# A nanobody against a Paenibacillus helix-turn-helix transcriptional regulator

The target is a helix-turn-helix transcriptional regulator from Paenibacillus: MNNNDDKGYTGVRIKEARELKRLAQEQVAVLVDTSVRHYQRIEAGQDIPNVILALEICRVLEIDPRDVEEWQDSSKRPRRRRSLE

The starting nanobody, numbered sequentially along its chain: QVQLQESGGGLVQAGGSLRLSCAASEHDSSTRAVGWFRQAPGKEREFVAAISVRHGNAYYADSVKGRFTISRDNAKRTQYLQMSSLKPEDTAVYYCAARGVGVTPSLTEFFSYWGQGTQVTVSS

Folding the sequences together gives this model.
Amino acid sequence: MNNNDDKGYTGVRIKEARELKRLAQEQVAVLVDTSVRHYQRIEAGQDIPNVILALEICRVLEIDPRDVEEWQDSSKRPRRRRSLE
Amino acid sequence: QVQLQESGGGLVQAGGSLRLSCAASEHDSSTRAVGWFRQAPGKEREFVAAISVRHGNAYYADSVKGRFTISRDNAKRTQYLQMSSLKPEDTAVYYCAARGVGVTPSLTEFFSYWGQGTQVTVSS
Repeated sequence: MNNNDDKGYTGVRIKEARELKRLAQEQVAVLVDTSVRHYQRIEAGQDIPNVILALEICRVLEIDPRDVEEWQDSSKRPRRRRSLE
Repeated sequence: QVQLQESGGGLVQAGGSLRLSCAASEHDSSTRAVGWFRQAPGKEREFVAAISVRHGNAYYADSVKGRFTISRDNAKRTQYLQMSSLKPEDTAVYYCAARGVGVTPSLTEFFSYWGQGTQVTVSS
């Protein structure tokens, strides 16, 4: 069944948002003044940025920090599809 | 309130070099990145180079890679653009820019503070 018109799906992944804006990881790291490695770890969900860095990343990527899947409580995420496993 | 002032522009022959400087009028610890943009007559302003203030990472437009180098002296609050192997296509007004934490972002350029511009003219 492909009734996954997830109209309630609001999550966004940082990597996907960056790629839609056609920015390299190095560009974002310069704009927000963090190391490329730290940015890469944040994008991979391995590091949690402090609030100031998180907001700056979201400004550069033009996304709402409340929608970032890597930073959400798992109980608030949309129901998982196989691609999110 | 931070003000940015460029200097070092001028007339140079193709193949030549120039070094642009940009000084901030006062300390601003919230500055995250500084950079250079340029605008040729009849064209849109375009990105040239940027450098992060604390980590020193630099990023360049493809058109200037290998020819231009951005650097910063944090103690002097001054950034530099060393331009080499200049071409007539590099002729433009060059603007210094800065991005700070918590500043309303520019939707298209990500930089909120701008200098007045300095003219660079490259003759053939």

Every structure and outcome here is a computed prediction, and none comes from a measurement.

## The loops around target L31 and D33

What do I51L and F110I do, when binder I51 grazes target V30 and F110 rests on target L31 and V60?

Predicted affinity is essentially unchanged, so the starting design stays. Both new side chains keep the old contacts, probably because each remains hydrophobic.

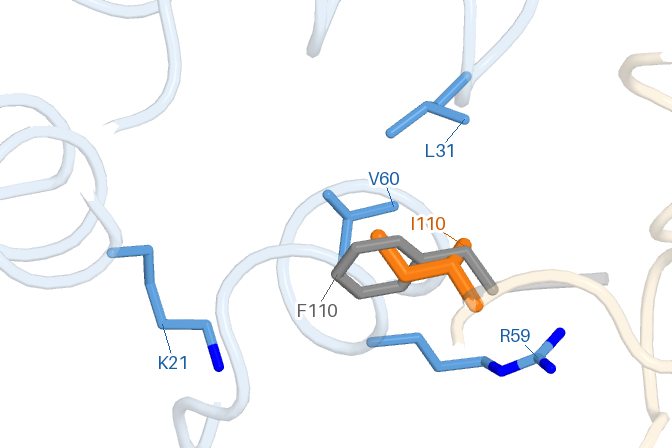
F110I beside target K21, L31, R59 and V60, with the old side chain gray, the new one orange and target residues blue. Throughout, dashed lines are the polar contacts of just the one model drawn; the description keeps to bonds found in a majority of the models.

How about H55Y, R99E and V103E? Binder H55 lies along target D33, T34 and S35, R99 hydrogen-bonds to the target's L31 backbone and salt-bridges E56, and V103 brushes target R59.

The combination is computed to be unfavorable and is dropped. No reliable bound arrangement emerges. Glutamate at 99 may repel target E56, though its effect is not isolated.

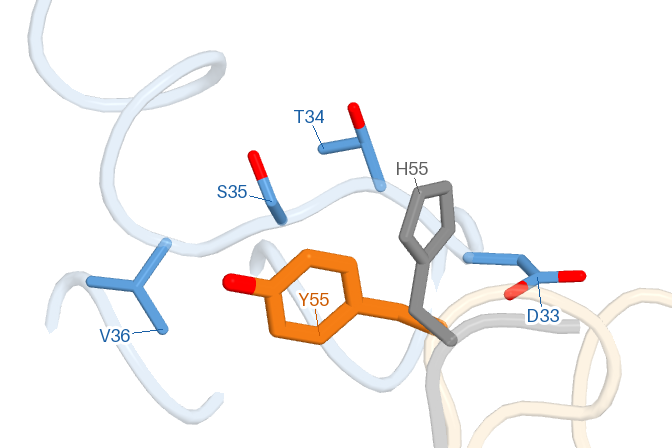
H55Y, overlaid on the earlier design's pose, near target D33, T34, S35 and V36.

What follows from A33R, Y59D and F111L, where binder A33 touches target V30 and L31, Y59 hydrogen-bonds to target Q27, and F111 meets target L31?

Predicted affinity decreases, and the nanobody's placement becomes uncertain. Arginine may be too large and polar for alanine's hydrophobic spot, but any of the three could contribute.

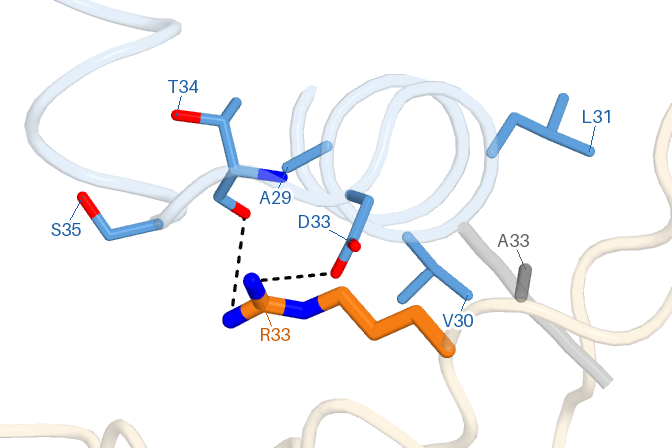
A33R near target V30, L31 and D33.

What if R32F, S52V and R99K come together? Binder R32 and S52 touch target D33, S52 also meets target V30, and R99 links target L31 and E56.

This design is predicted to diminish binding and has no dependable pose. Lysine keeps the charge but perhaps cannot reproduce arginine's pair of interactions, while the other substitutions remove polar groups beside target D33.

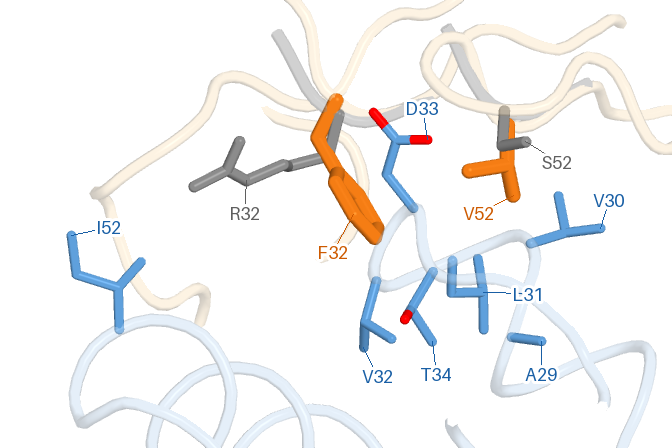
R32F and S52V, overlaid on the earlier design's pose, near target V30, L31 and D33.

How do A33I, Y59N and P105Y fare, with binder A33 against target V30 and L31, Y59 against target Q27, and P105 against target R59?

They are computed to be unfavorable, and the starting design remains the best design so far. The new contacts cannot be trusted, so crowding at 33 or 105 and lost reach at 59 are only possibilities.

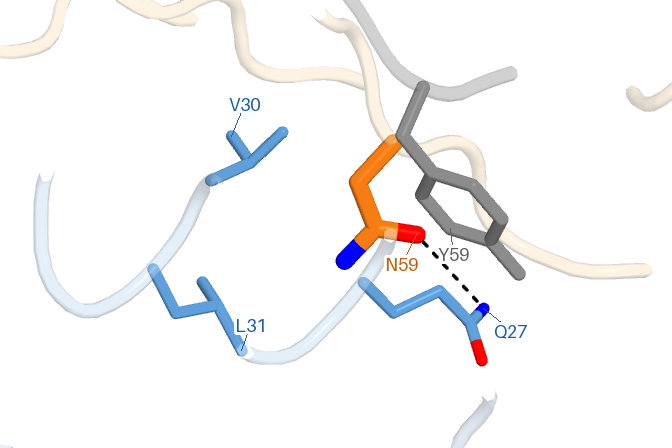
Y59N with target Q27, V30 and L31.

## CDR3 beside target E56

What does V101L do alone, given that binder V101 only skims target I52 and E56?

Predicted affinity holds steady, and the substitution is not kept. The longer leucine settles against target E56, apparently adding too little to matter.

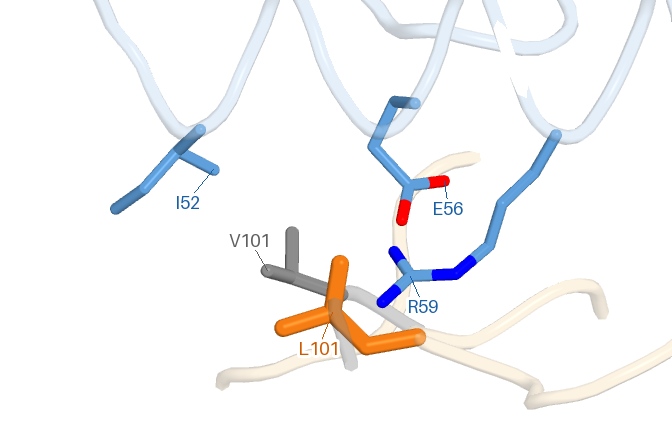
V101L with target I52, E56 and R59.

And Y59N, R99V and V101I, which alter the binder's hydrogen bond to target Q27, its links to target L31 and E56, and its light touch on target I52 and E56?

Together they are predicted to diminish binding, leaving no clear docking arrangement. One likely cost is that valine can supply neither the salt bridge nor the side-chain hydrogen bond of binder R99.

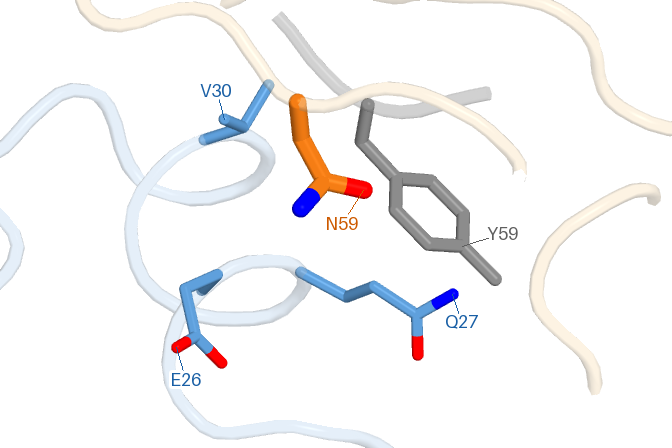
Y59N with target E26, Q27 and V30.

## CDR2 along target V30 to V36

What happens with H55Y by itself, where binder H55 touches target T34 and S35 and bonds through its backbone to target D33?

Computed binding is about the same, so histidine stays. Tyrosine keeps those contacts and also leans on target D33, while binder A33 loses target L31. Either ring seems to suit this loop.

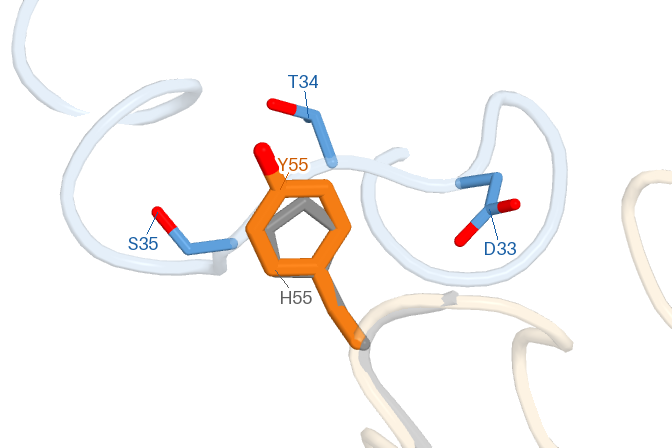
H55Y with target D33, T34 and S35.

What comes of S52H, Y59P and F110V, when binder S52 sits against target V30 and D33, Y59 against target Q27, and F110 against target L31 and V60?

Predicted affinity decreases, and no convincing complex forms. Histidine may overfill serine's space, proline may distort the backbone, and valine offers less hydrophobic surface than phenylalanine.

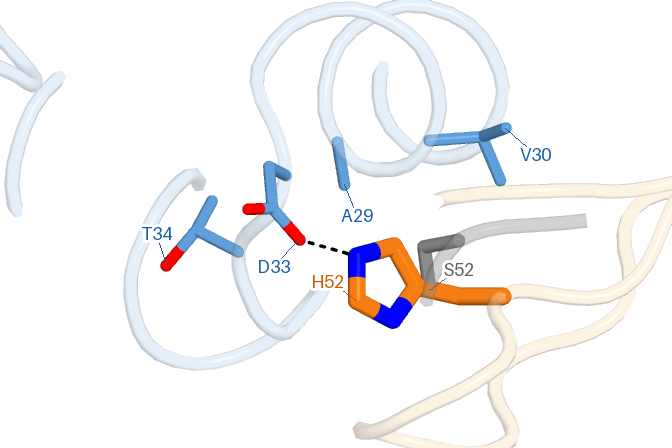
S52H with target A29, V30, D33 and T34.

How does N57V fare alongside V101L? Binder N57 hydrogen-bonds to the backbone of target T34, and V101 lightly touches target I52 and E56.

The pair is predicted to boost binding and gives the best design so far. V57 trades the hydrogen bond for contact with target V30 and V36, L101 meets target I52 and E56, and binder A33 loses target L31. Since V101L alone is neutral, valine's fit against two hydrophobic side chains is the likelier cause, although the substitutions may cooperate.

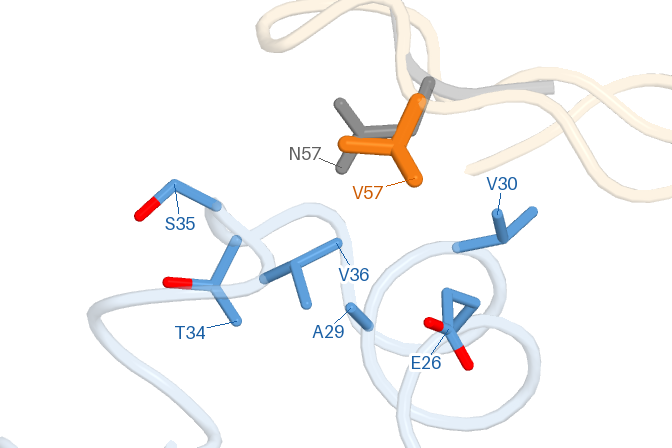
N57V near target V30, T34 and V36.

On this new background, what do A33G, S52N and R99Y do? Binder A33 touches target V30, S52 now hydrogen-bonds to target D33, and R99 holds target L31 and E56 while lying near the like-charged target R59.

Predicted affinity decreases sharply, and the design is discarded. With no reliable pose, the cause is uncertain, but losing the salt bridge may outweigh any relief from repulsion.

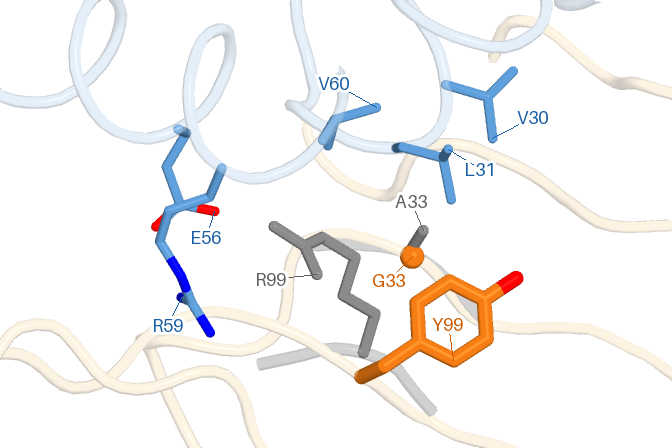
R99Y and A33G, overlaid on the earlier design's pose, near target V30, L31, E56 and R59.

## The contact with target E26 and Q27

What is the effect of Y59L with F110I, where binder Y59 covers target E26 and Q27, and F110 covers target L31 and V60?

The result is computed to be unfavorable. L59 keeps both neighbors, but I110 loses target V60 and binder V57 loses target V36. Thinner hydrophobic packing may be responsible, though F110I is tolerated in the earlier pairing with I51L.

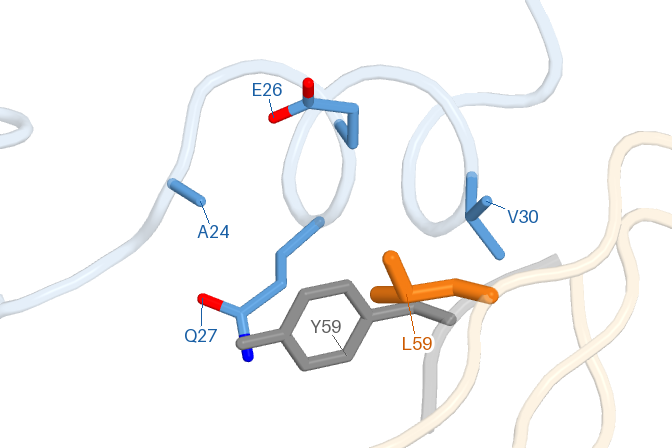
Y59L with target A24, E26, Q27 and V30.

What about Y59R and G102L, with binder Y59 on target E26 and Q27, and G102 just reaching target E56 and R59?

These are predicted to diminish binding greatly, and the nanobody has no well-defined placement. Leucine may not fit where glycine brings the loop close to the target, and arginine may replace the ring poorly.

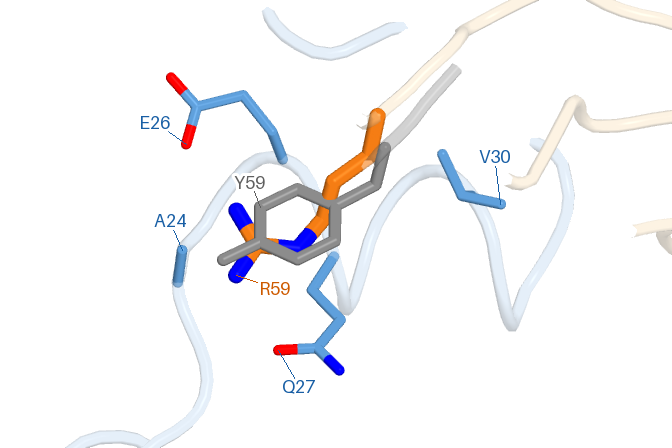
Y59R with target A24, E26, Q27 and V30.

## Target D33 and the hydrophobic patch at L31

Where do T31I, R54T and H55Y lead? Binder T31 has no lasting target contact, while R54 and H55 both touch and hydrogen-bond to target D33, with H55 also on target T34 and S35.

Predicted affinity increases, and all three are carried forward. T54 adds a hydrogen bond to target D33, binder R32 gains a salt bridge to it, and Y55 keeps its packing but only the backbone hydrogen bond. I31 stays out of steady contact. A better polar arrangement around the aspartate is plausible, though no single substitution can be credited.

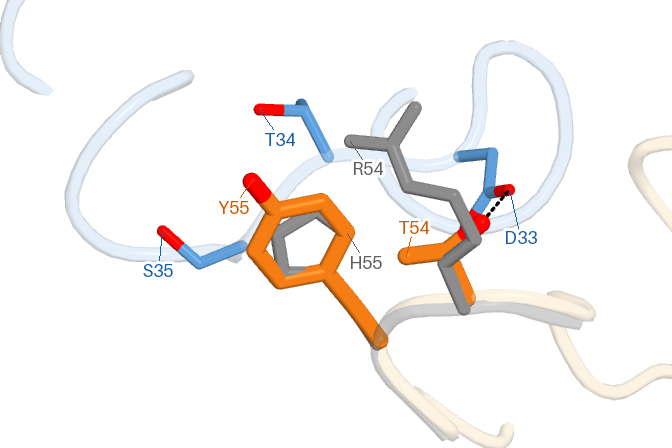
H55Y and R54T with target D33, T34 and S35.

What does F111Y do, given that binder F111 lies against target L31?

It is computed to be favorable and joins the best design so far. Tyrosine rests on the same leucine and shows no new bond to the target, so the contacts do not explain the gain.

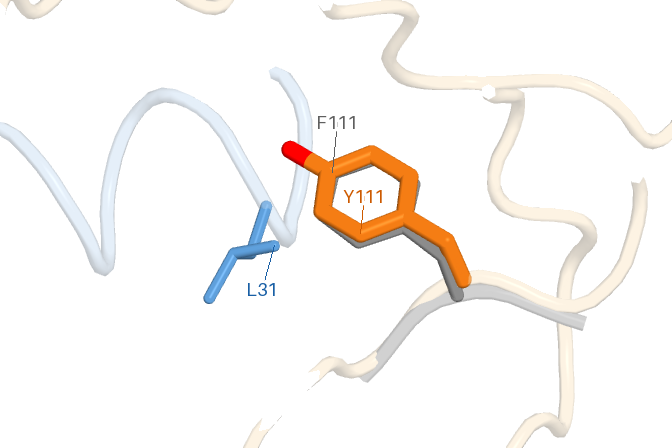
F111Y with target L31.

How do S52G and F110L turn out, when binder S52 touches target V30 and hydrogen-bonds to target D33, and F110 spans target L23, L31 and V60?

They are predicted to diminish binding and are left behind. G52 scarcely reaches its neighbors and L110 loses target L23. A new backbone hydrogen bond from binder V53 to target D33 apparently cannot make up for the smaller side chains.

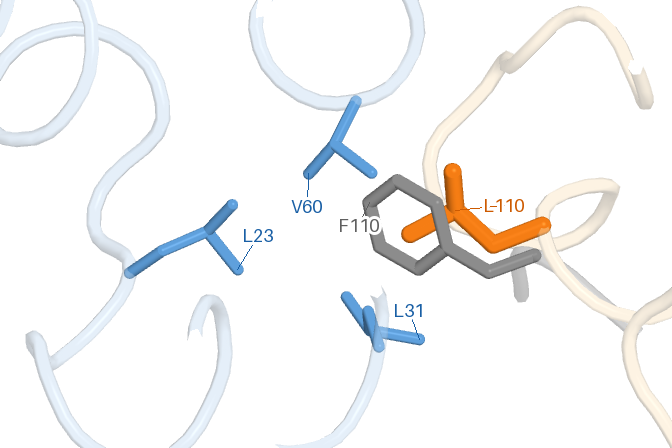
F110L with target L23, L31 and V60.

## CDR3 around target R59 and V60

What results from T104R, L107P and E109G? Binder T104 grazes target R59, and the other two make no consistent target contact.

Predicted affinity increases, making this the best design so far. R104 lies against target R59, while P107 and G109 still lack steady contacts. Arginines can stack despite their like charges, but a change in loop shape could equally explain the gain.

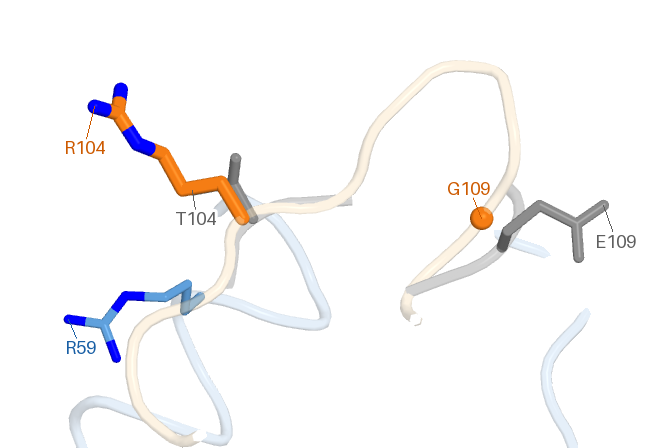
T104R and E109G with target R59.

And P105R, where binder P105 nestles against target R59, V60 and E62?

Predicted binding hardly moves, so proline stays. Arginine keeps only target E62 and approaches the positively charged target K21. Attraction to the glutamate may offset those costs.

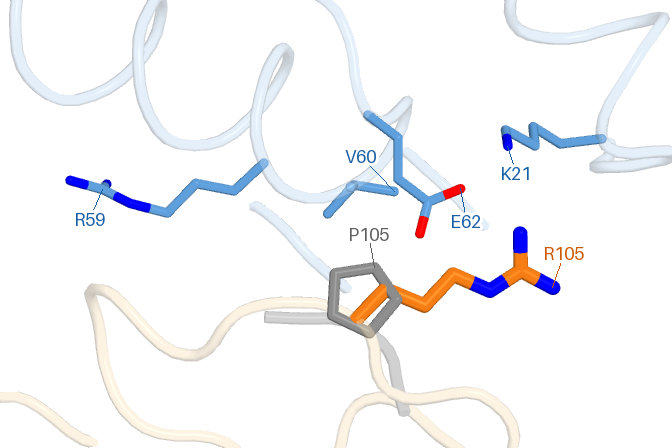
P105R with target K21, R59, V60 and E62.

What do T54R, V57N and F110W bring? Binder T54 hydrogen-bonds to target D33, V57 touches target V30 and V36, and F110 reaches target K21, L23, L31 and V60.

The set is computed to be unfavorable and is not kept. R54 loses the side-chain hydrogen bond, and N57 exchanges hydrophobic contact for a bond to the target's T34 backbone. W110 bonds to the target's V60 backbone but loses target K21, while binder Y59 and R104 lose target A24 and R59, respectively. Undoing two retained substitutions may explain the decline, so tryptophan's own effect is unknown.

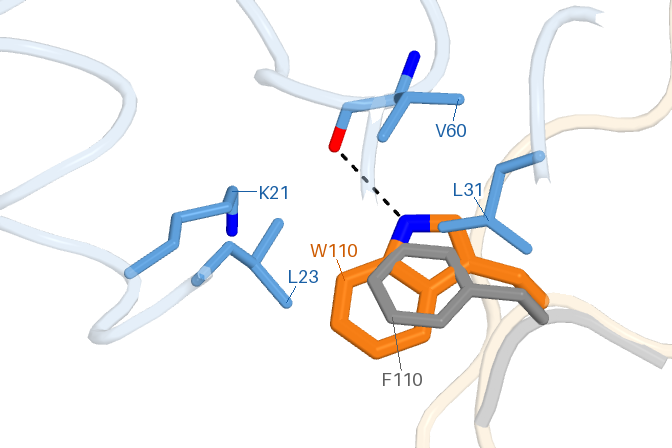
F110W with target K21, L23, L31 and V60.

## The whole interface

The best design overall carries T31I, R54T, H55Y, N57V, V101L, T104R, L107P, E109G and F111Y. Its predicted binding is far better than the starting design's, and its interface is modelled with confidence.

Its sequence is: QVQLQESGGGLVQAGGSLRLSCAASEHDSSIRAVGWFRQAPGKEREFVAAISVTYGVAYYADSVKGRFTISRDNAKRTQYLQMSSLKPEDTAVYYCAARGLGVRPSPTGFYSYWGQGTQVTVSS

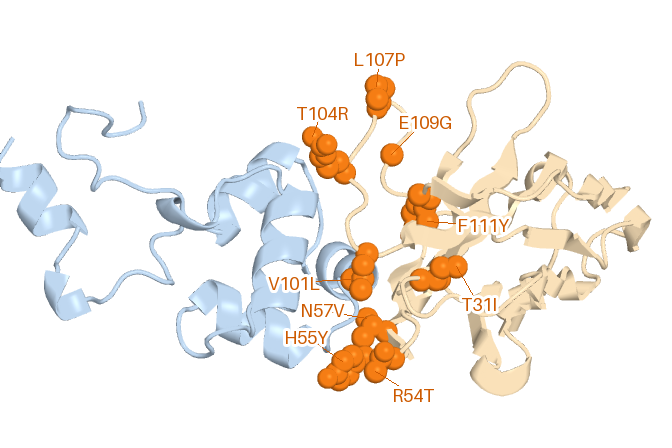
The final complex, with the target pale blue, the binder pale orange and side chains that differ from the start as orange spheres.

What does this target want from a binder?

The predictions favor polar partners around target D33: a salt bridge from binder R32, small hydroxyl side chains at 52 and 54, and backbone hydrogen bonds from 54 and 55. They favor hydrophobic cover nearby, with valine at binder 57 on target V30 and V36, phenylalanine at 110 across target L23, L31 and V60, and tyrosine at 111 on target L31. Binder R99 ties the target's L31 backbone to E56, while binder Y59 covers target E26 and Q27.

The predictions argue against replacing binder A33, S52, Y59 or R99. Every design that does so fares worse, although each also carries other substitutions. Bulk at binder 102 deserves similar caution, whereas position 55 accepts histidine or tyrosine, and 105 accepts proline or arginine.